User: The target is restriction endonuclease subunit S from Ligilactobacillus murinus.

Target sequence: AWELRKLGDIVKWKKGRKLTKAVINECGKGNEVIHYADLYKFAPVIENGIHWSVSEEGTLIPKNSLLFPMSDVTPGGLARTTTITKNNVRAGGDILIGTIKNGISAQFLSYYINLYYRDIIPLVTGTTVRHINSNDLNSLNTIIPNEKEQKYVKNYFNIIENLITLHQRIEKISS

Starting minibinder: MSDERLIEYIYQMRFLRAGAAKLEDAIEEVRERRERDDGDSDLLEELERKLREPLRDLRRYIAKKKREFLEEVEEERR

Predicted structure:
């Protein structure tokens, strides 16, 4: 059975730090890093980011972590999240890093949170879920199956997202 | 059936059906492009088929979870 869990009961929080635009590059120099603004461009689950740095600044992202932007320059709120599957990536300032308890997949949660709180809830309620700090995020409801079903569902949404992304690319090329 | 289990089922179904809705929207967009003759007809036909396969599988999974929930309800009515 799928269980309702508060995000705050399954997460450990850290913050990213430093890594301003002055020390990041787009040409692959150094290790991969994530700037908070990148999160507005990412799918729920990514393998690679879009920035690098030779600097050792930033907070190393633990495995099985969700990344939330703390800064929001648009009225859309901060309900979006991303998890990166690549190791040895560092998060810059204005990023909340939520490392998820063993037995619960950050990939599953990323698909769930983005779909439910970013896409669905605004349409149903007419309001945007906003979060400024970890306390706001701690109150989010999540619905979580056993590990086998988490794996099945997350793999399924990965296929869906890849096919939808491919369709969008083909649409742009064909026009 | 306890209120907690019903609420859990509602959250589950909203999530899963939202996934199906994303595929349905993508399929409809592809079908609209085909009707407008907008792009490579063979490629669009193939893309529609590739979108329908995961939709069919997701709909089957949703149906399975719905049956499991209804069986729980019937068992608790005893």
């Amino acid at each position: 059975a799928w269980e309702l869990r508060k995000l705050g009961d399954i997460v450990k929080w850290k913050k990213g730090r430093k890594l301003t635009k002055a020390v990041i590059n787009e040409c692959g120099k150094g290790n991969e890093v994530i700037h908070y603004a990148d999160l507005y461009k990412f799918a729920p689950v990514i393998e690679n980011g879009i920035h690098w740095s030779v600097s050792e600044e930033g907070t190393l992202i633990p495995k099985n972590s969700l990344l939330f932007p703390m800064s929001d320059v648009t009225p859309g709120g901060l309900a979006r999240t991303t998890t990166i599957t690549k190791n040895n990536v560092r998060a810059g300032g204005d990023i909340l890093i939520g490392t998820i308890k063993n037995g619960i997949s950050a990939q599953f949660l990323s698909y769930y949170i983005n779909l439910y709180y970013r896409d669905i809830i605004p349409l149903v309620t007419g309001t945007t879920v906003r979060h400024i700090n970890s306390n706001d995020l701690n109150s989010l409801n999540t619905i979580i199956p056993n590990e086998k079903e988490q794996k099945y569902v997350k793999n399924y949404f990965n296929i869906i997202e890849n096919l939808i992304t491919l369709h969008q690319r083909i649409e742009k090329i064909s026009s | 059936m306890s209120d907690e289990r019903l609420i859990e089922y509602i959250y589950q179904m909203r999530f899963l059906r939202a996934g199906a809705a994303k595929l349905e929207d993508a399929i409809e967009e592809v079908r609209e492009r085909r009707e407008r003759d907008d792009g490579d007809s063979d490629l669009l036909e193939e893309l529609e088929r590739k979108l329908r396969e995961p939709l069919r599988d997701l709909r089957r999974y949703i149906a399975k979870k719905k049956r499991e929930f209804l069986e729980e309800v019937e068992e608790e009515r005893r």

Model: Every structure and binding effect here is a computed prediction, not a measurement.

User: Rate the binder mutations R14D, E29Y and K50V together: helps, hurts, or neutral?

Model: The set is predicted to hurt badly. Binder Arg14 and Glu29 originally hydrogen-bond to target Tyr116 and His167 respectively, while Lys50 grazes target Leu163. The mutant has no reliable pose. Losing those bonds may matter, but no single mutation can be blamed.

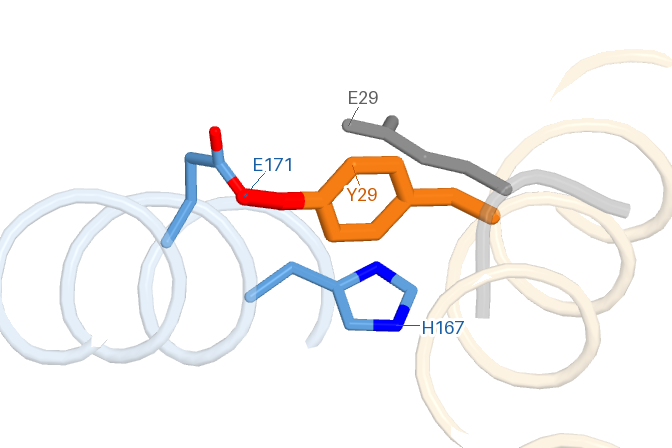
E29Y beside target His167 and Glu171, with the old side chain gray, the new one orange and target residues blue. Throughout, dashed lines are the polar contacts of just the one model drawn; the description keeps to bonds found in a majority of the models.

User: Would a Q12N, A26L mutant outcompete the incumbent?

Model: No, it is predicted to lose heavily. Binder Gln12 rests against target Trp2, and Ala26 lies at the edge of target Ile164 and His167. Asparagine might fall short or leucine might crowd, but the mutant has no dependable placement to inspect.

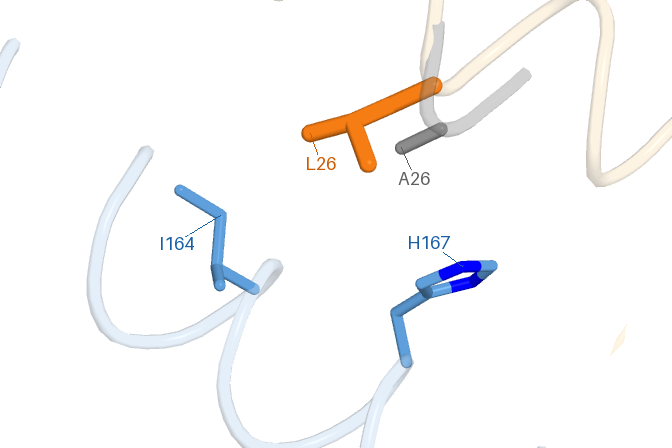
A26L beside target Ile164 and His167.

User: Would you keep or drop K22Y with D40H?

Model: Keep it; predicted binding improves, making this the incumbent. Binder Tyr22 gives up lysine's salt bridge to target Asp119 but retains target Leu115 and Ile164, adds packing against Arg118, Ile160 and Glu161, and hydrogen-bonds to Glu161. A broad ring with a polar tip seems suited to this mixed surface. In the binder's loop, His40 hydrogen-bonds to target Ser174, where aspartate had no steady contact. Either mutation could supply the gain.

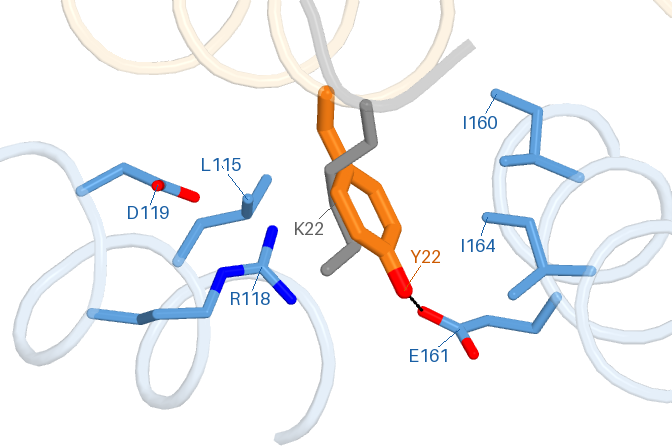
K22Y among target Leu115, Arg118, Asp119, Ile160, Glu161 and Ile164.

User: In what direction, if any, would E8N move binding?

Model: Sharply downward, by prediction. Binder Glu8 lies against target Glu3, Leu4 and Ile143 and hydrogen-bonds to the Leu4 backbone. The shorter asparagine might weaken that hold in this design, though the model cannot place the mutant with confidence.

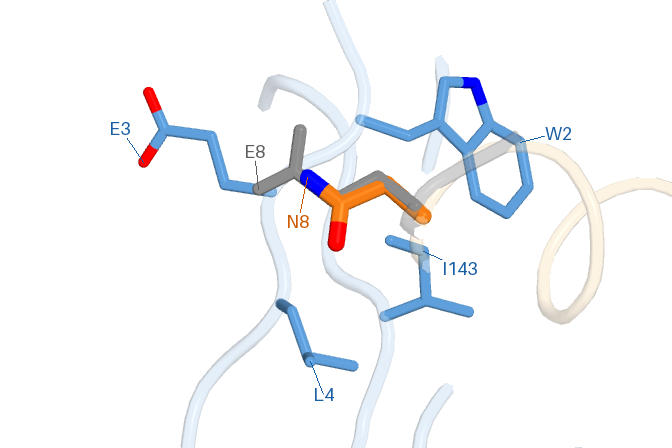
E8N near target Trp2, Glu3, Leu4 and Ile143.

User: How does P54E rate?

Model: It hurts greatly in the prediction, and no trustworthy pose emerges. Binder Pro54 only brushes target Ile159, so contacts don't explain this. Replacing proline may reshape the binder's second helix.

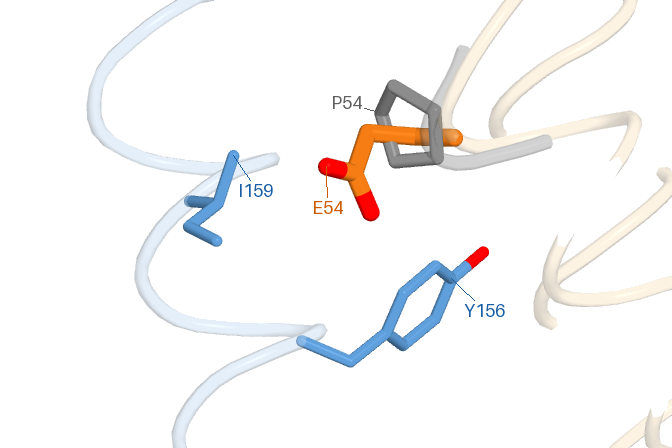
P54E beside target Tyr156 and Ile159.

User: Would R14I, R33Y and K65R together beat the incumbent?

Model: No, they are expected to trail far behind. Binder Arg14 now packs against target Ile120 and Val124, Arg33 meets target Glu171 and hydrogen-bonds to Ser174, and Lys65 forms a salt bridge with target Glu149. The mutant's placement is uncertain, so which loss matters is unknown.

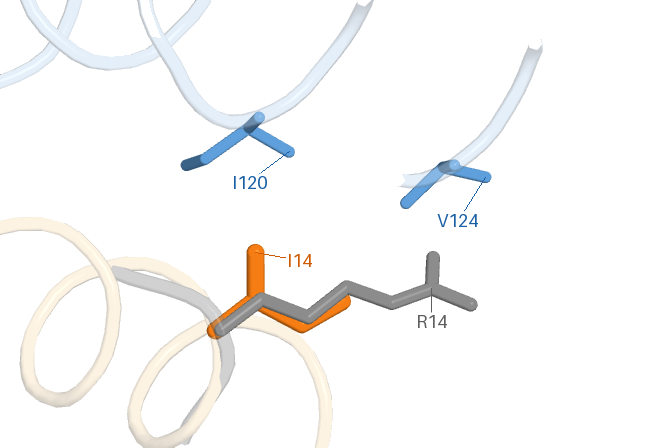
R14I near target Ile120 and Val124, with the mutant laid onto the incumbent's pose.

User: Keep or drop R14I, Y22F and H40Q?

Model: Drop them; predicted binding suffers severely, with no convincing pose. Phenylalanine lacks the hydroxyl that binder Tyr22 offers target Glu161, and glutamine may not reproduce binder His40's bond to target Ser174. Every mutant replacing binder Arg14 so far fares poorly, but each has other mutations too.

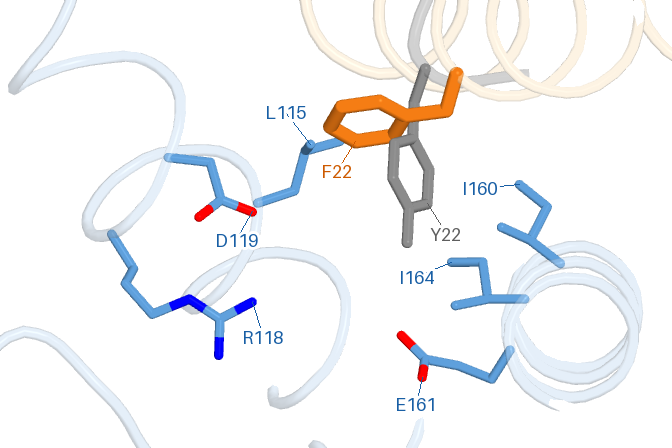
Y22F among target Leu115, Arg118, Asp119, Ile160, Glu161 and Ile164.

User: Which way would V30I, L47F and Y61K move binding?

Model: Steeply downward, the model predicts. Binder Val30 and Leu47 both touch target His167, so enlarging both could crowd it. Lysine also removes binder Tyr61's ring from target Trp2 and Val153, and changes the partner of Glu149. Without a credible pose, these remain possible causes.

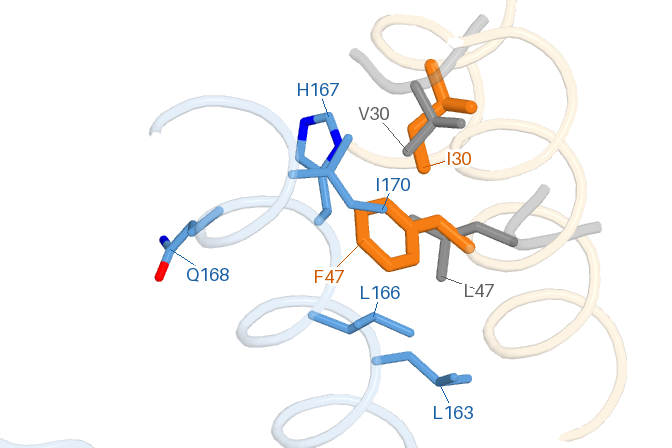
L47F and V30I near target Leu163, Leu166, His167, Gln168 and Ile170, with the mutant laid onto the incumbent's pose.

User: How would you rate S41A, L47I and L58F?

Model: They help greatly in the prediction and give a new incumbent. Binder Phe58 packs against target Tyr152 and Tyr156, where leucine had no steady contact, plausibly because its ring spans the gap. Binder Ile47 holds target Leu163 and reaches Leu166, while binder position 41 has no steady contact before or after. Binder Gly19's backbone also gains a hydrogen bond to target Tyr156. The credit belongs to the set.

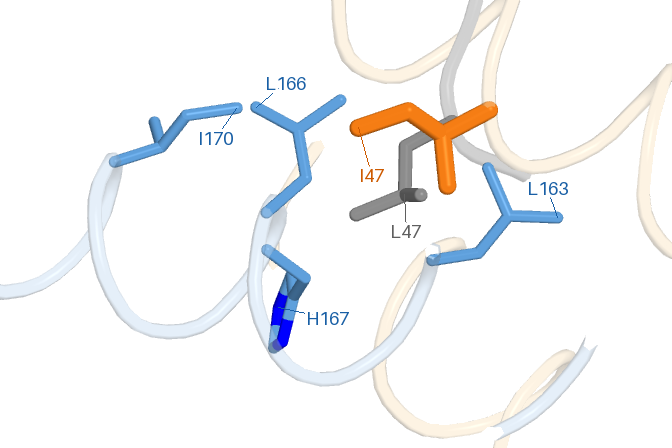
L47I beside target Leu163, Leu166, His167 and Ile170.

User: Would L23T outcompete that design?

Model: Yes, it is predicted to win, and it becomes the incumbent. Binder Leu23 packs against target Tyr156 and Ile160. Threonine retains Ile160 and hydrogen-bonds to Tyr156, suggesting that a small side chain with both a methyl and a hydroxyl suits this spot. Elsewhere, binder Arg36 gains a salt bridge to target Glu171.

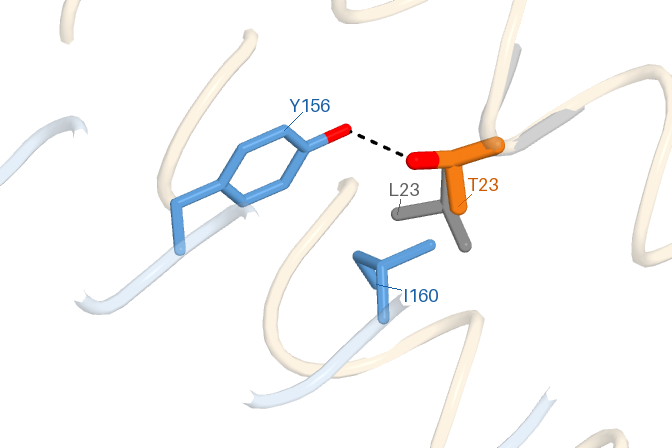
L23T beside target Tyr156 and Ile160.

User: Would you keep E29D?

Model: Either way; predicted binding hardly shifts, so the incumbent stays. Both acids at binder position 29 only skim target His167, which probably makes their length unimportant.

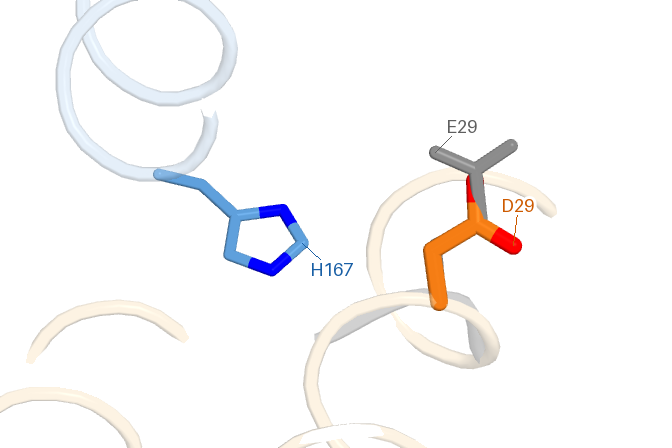
E29D beside target His167.

User: Where would E8Y, F15V and L55A take binding?

Model: Far downward, according to the prediction. Binder Phe15 nestles among target Trp2, Phe108, Tyr112, Leu115, Val153 and Phe157, whereas valine reaches only Tyr112. Binder Tyr8 loses the hydrogen bond to target Leu4's backbone, and binder position 55 remains marginal at target Tyr156. Emptying the hydrophobic pocket is the likeliest cause, though it isn't isolated.

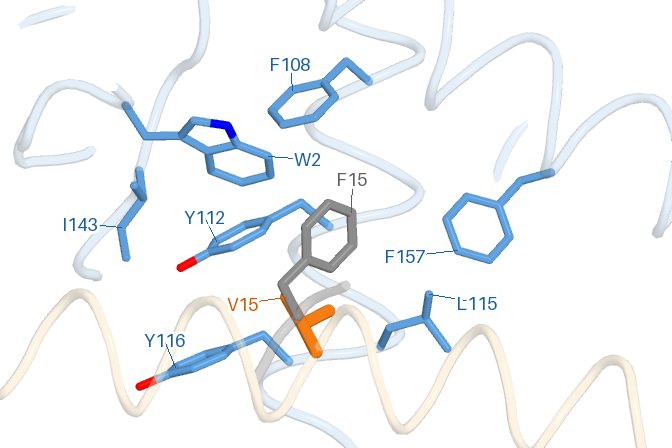
F15V among target Trp2, Phe108, Tyr112, Leu115, Tyr116, Ile143 and Phe157.

User: Rate E8N on the current incumbent: helps, hurts, or neutral?

Model: Neutral in this prediction, so it isn't adopted. Binder Asn8 retains only target Ile143, losing Glu3 and the bond to Leu4. The same mutation was very costly earlier; perhaps the improved interface elsewhere now makes that bond dispensable.

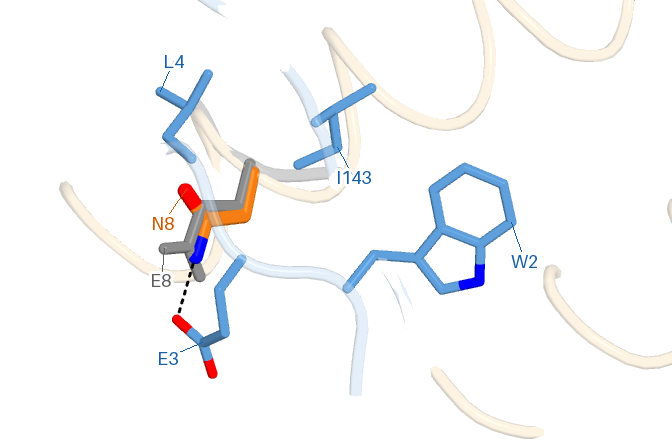
E8N near target Trp2, Glu3, Leu4 and Ile143.

User: Would A18E outcompete the incumbent?

Model: Plausibly not; they are modelled as evenly matched. Binder Ala18 packs against target Leu115 and Ile120, while glutamate merely brushes Leu115 and Tyr116. New hydrogen bonds from the backbone of binder Arg14 and Phe15 to target Tyr116 may offset the lost packing.

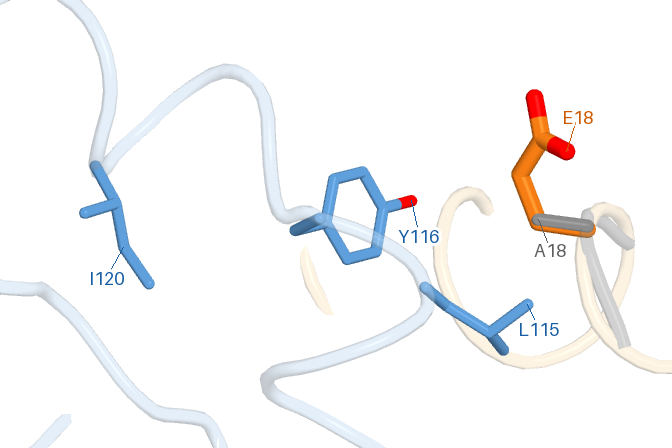
A18E near target Leu115, Tyr116 and Ile120.

User: Keep or drop E8N, Y11W and Q12M?

Model: Either way; computed binding is about level, and the incumbent stands. Binder Asn8 here hydrogen-bonds to the backbone of target Trp2 and Leu4. Binder Trp11 loses tyrosine's hydrogen bond to target Asn141 but adds packing against Tyr116, and binder Met12 rests on target Trp2 as glutamine does. The exchanges seem to balance.

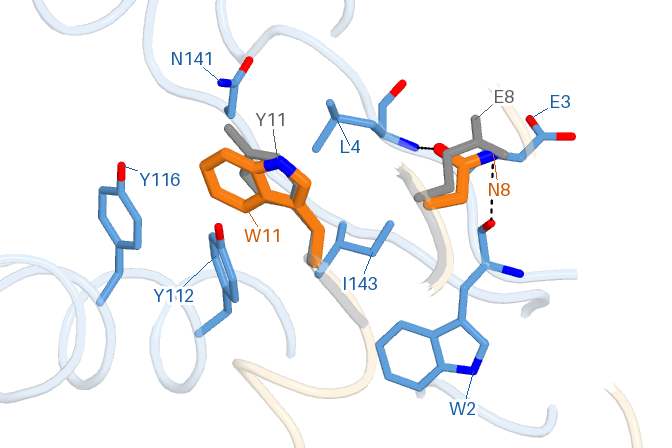
Y11W and E8N near target Trp2, Glu3, Leu4, Tyr112, Tyr116, Asn141 and Ile143.

User: In what direction would Y11F with V30A move binding?

Model: Neither; predicted binding stays put, as does the incumbent. Binder Phe11 retains packing against target Leu4, Asn141 and Ile143 without the hydrogen bond, suggesting the ring matters more than the hydroxyl. Binder Ala30 loosens valine's contact with target His167 at little apparent cost.

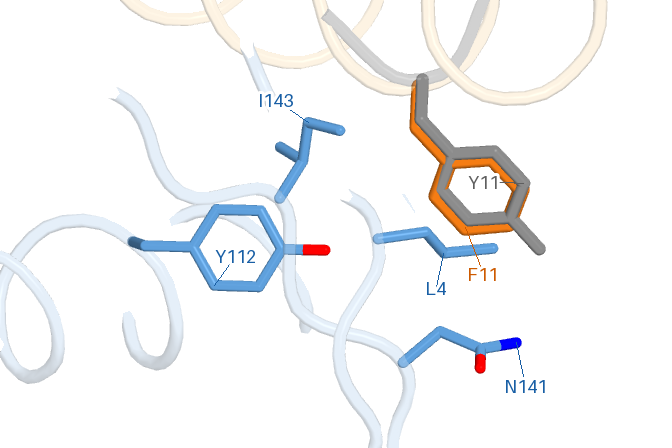
Y11F near target Leu4, Tyr112, Asn141 and Ile143.

User: Which design comes out best?

Model: The one carrying K22Y, L23T, D40H, S41A, L47I and L58F. It has a confidently modelled interface and is predicted to bind far better than the start.

Final sequence: MSDERLIEYIYQMRFLRAGAAYTEDAIEEVRERRERDDGHADLLEEIERKLREPLRDFRRYIAKKKREFLEEVEEERR

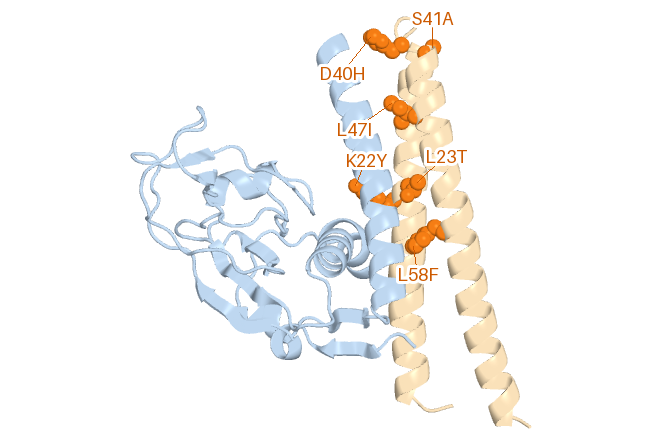
The final complex, with the target pale blue, the binder pale orange and side chains that differ from the start as orange spheres.

User: What does this target want from a binder?

Model: The predictions favor aromatic anchors on the binder: Phe15 in the pocket around target Trp2, Tyr112 and Phe157, Tyr22 between target Leu115 and Glu161, and Phe58 against target Tyr152 and Tyr156. Binder position 11 accepts tyrosine, phenylalanine or tryptophan. The clearest single gain is binder Thr23, hydrogen-bonded to target Tyr156.

Aliphatic binder residues Leu43, Leu44, Ile47 and Leu51 cover the target's hydrophobic stripe from Ile160 to Ile170. At the edges, binder Arg36 pairs with target Glu171, and binder Tyr61 and Lys65 hold target Glu149.

The predictions argue against glutamate at binder position 54 and, less certainly because those mutations come in groups, against shrinking Phe15, replacing Arg14 or adding bulk around target His167. Binder positions 18 and 29 tolerate the acidic substitutions tried, while asparagine at position 8 appears safe only once the rest of the interface is stronger.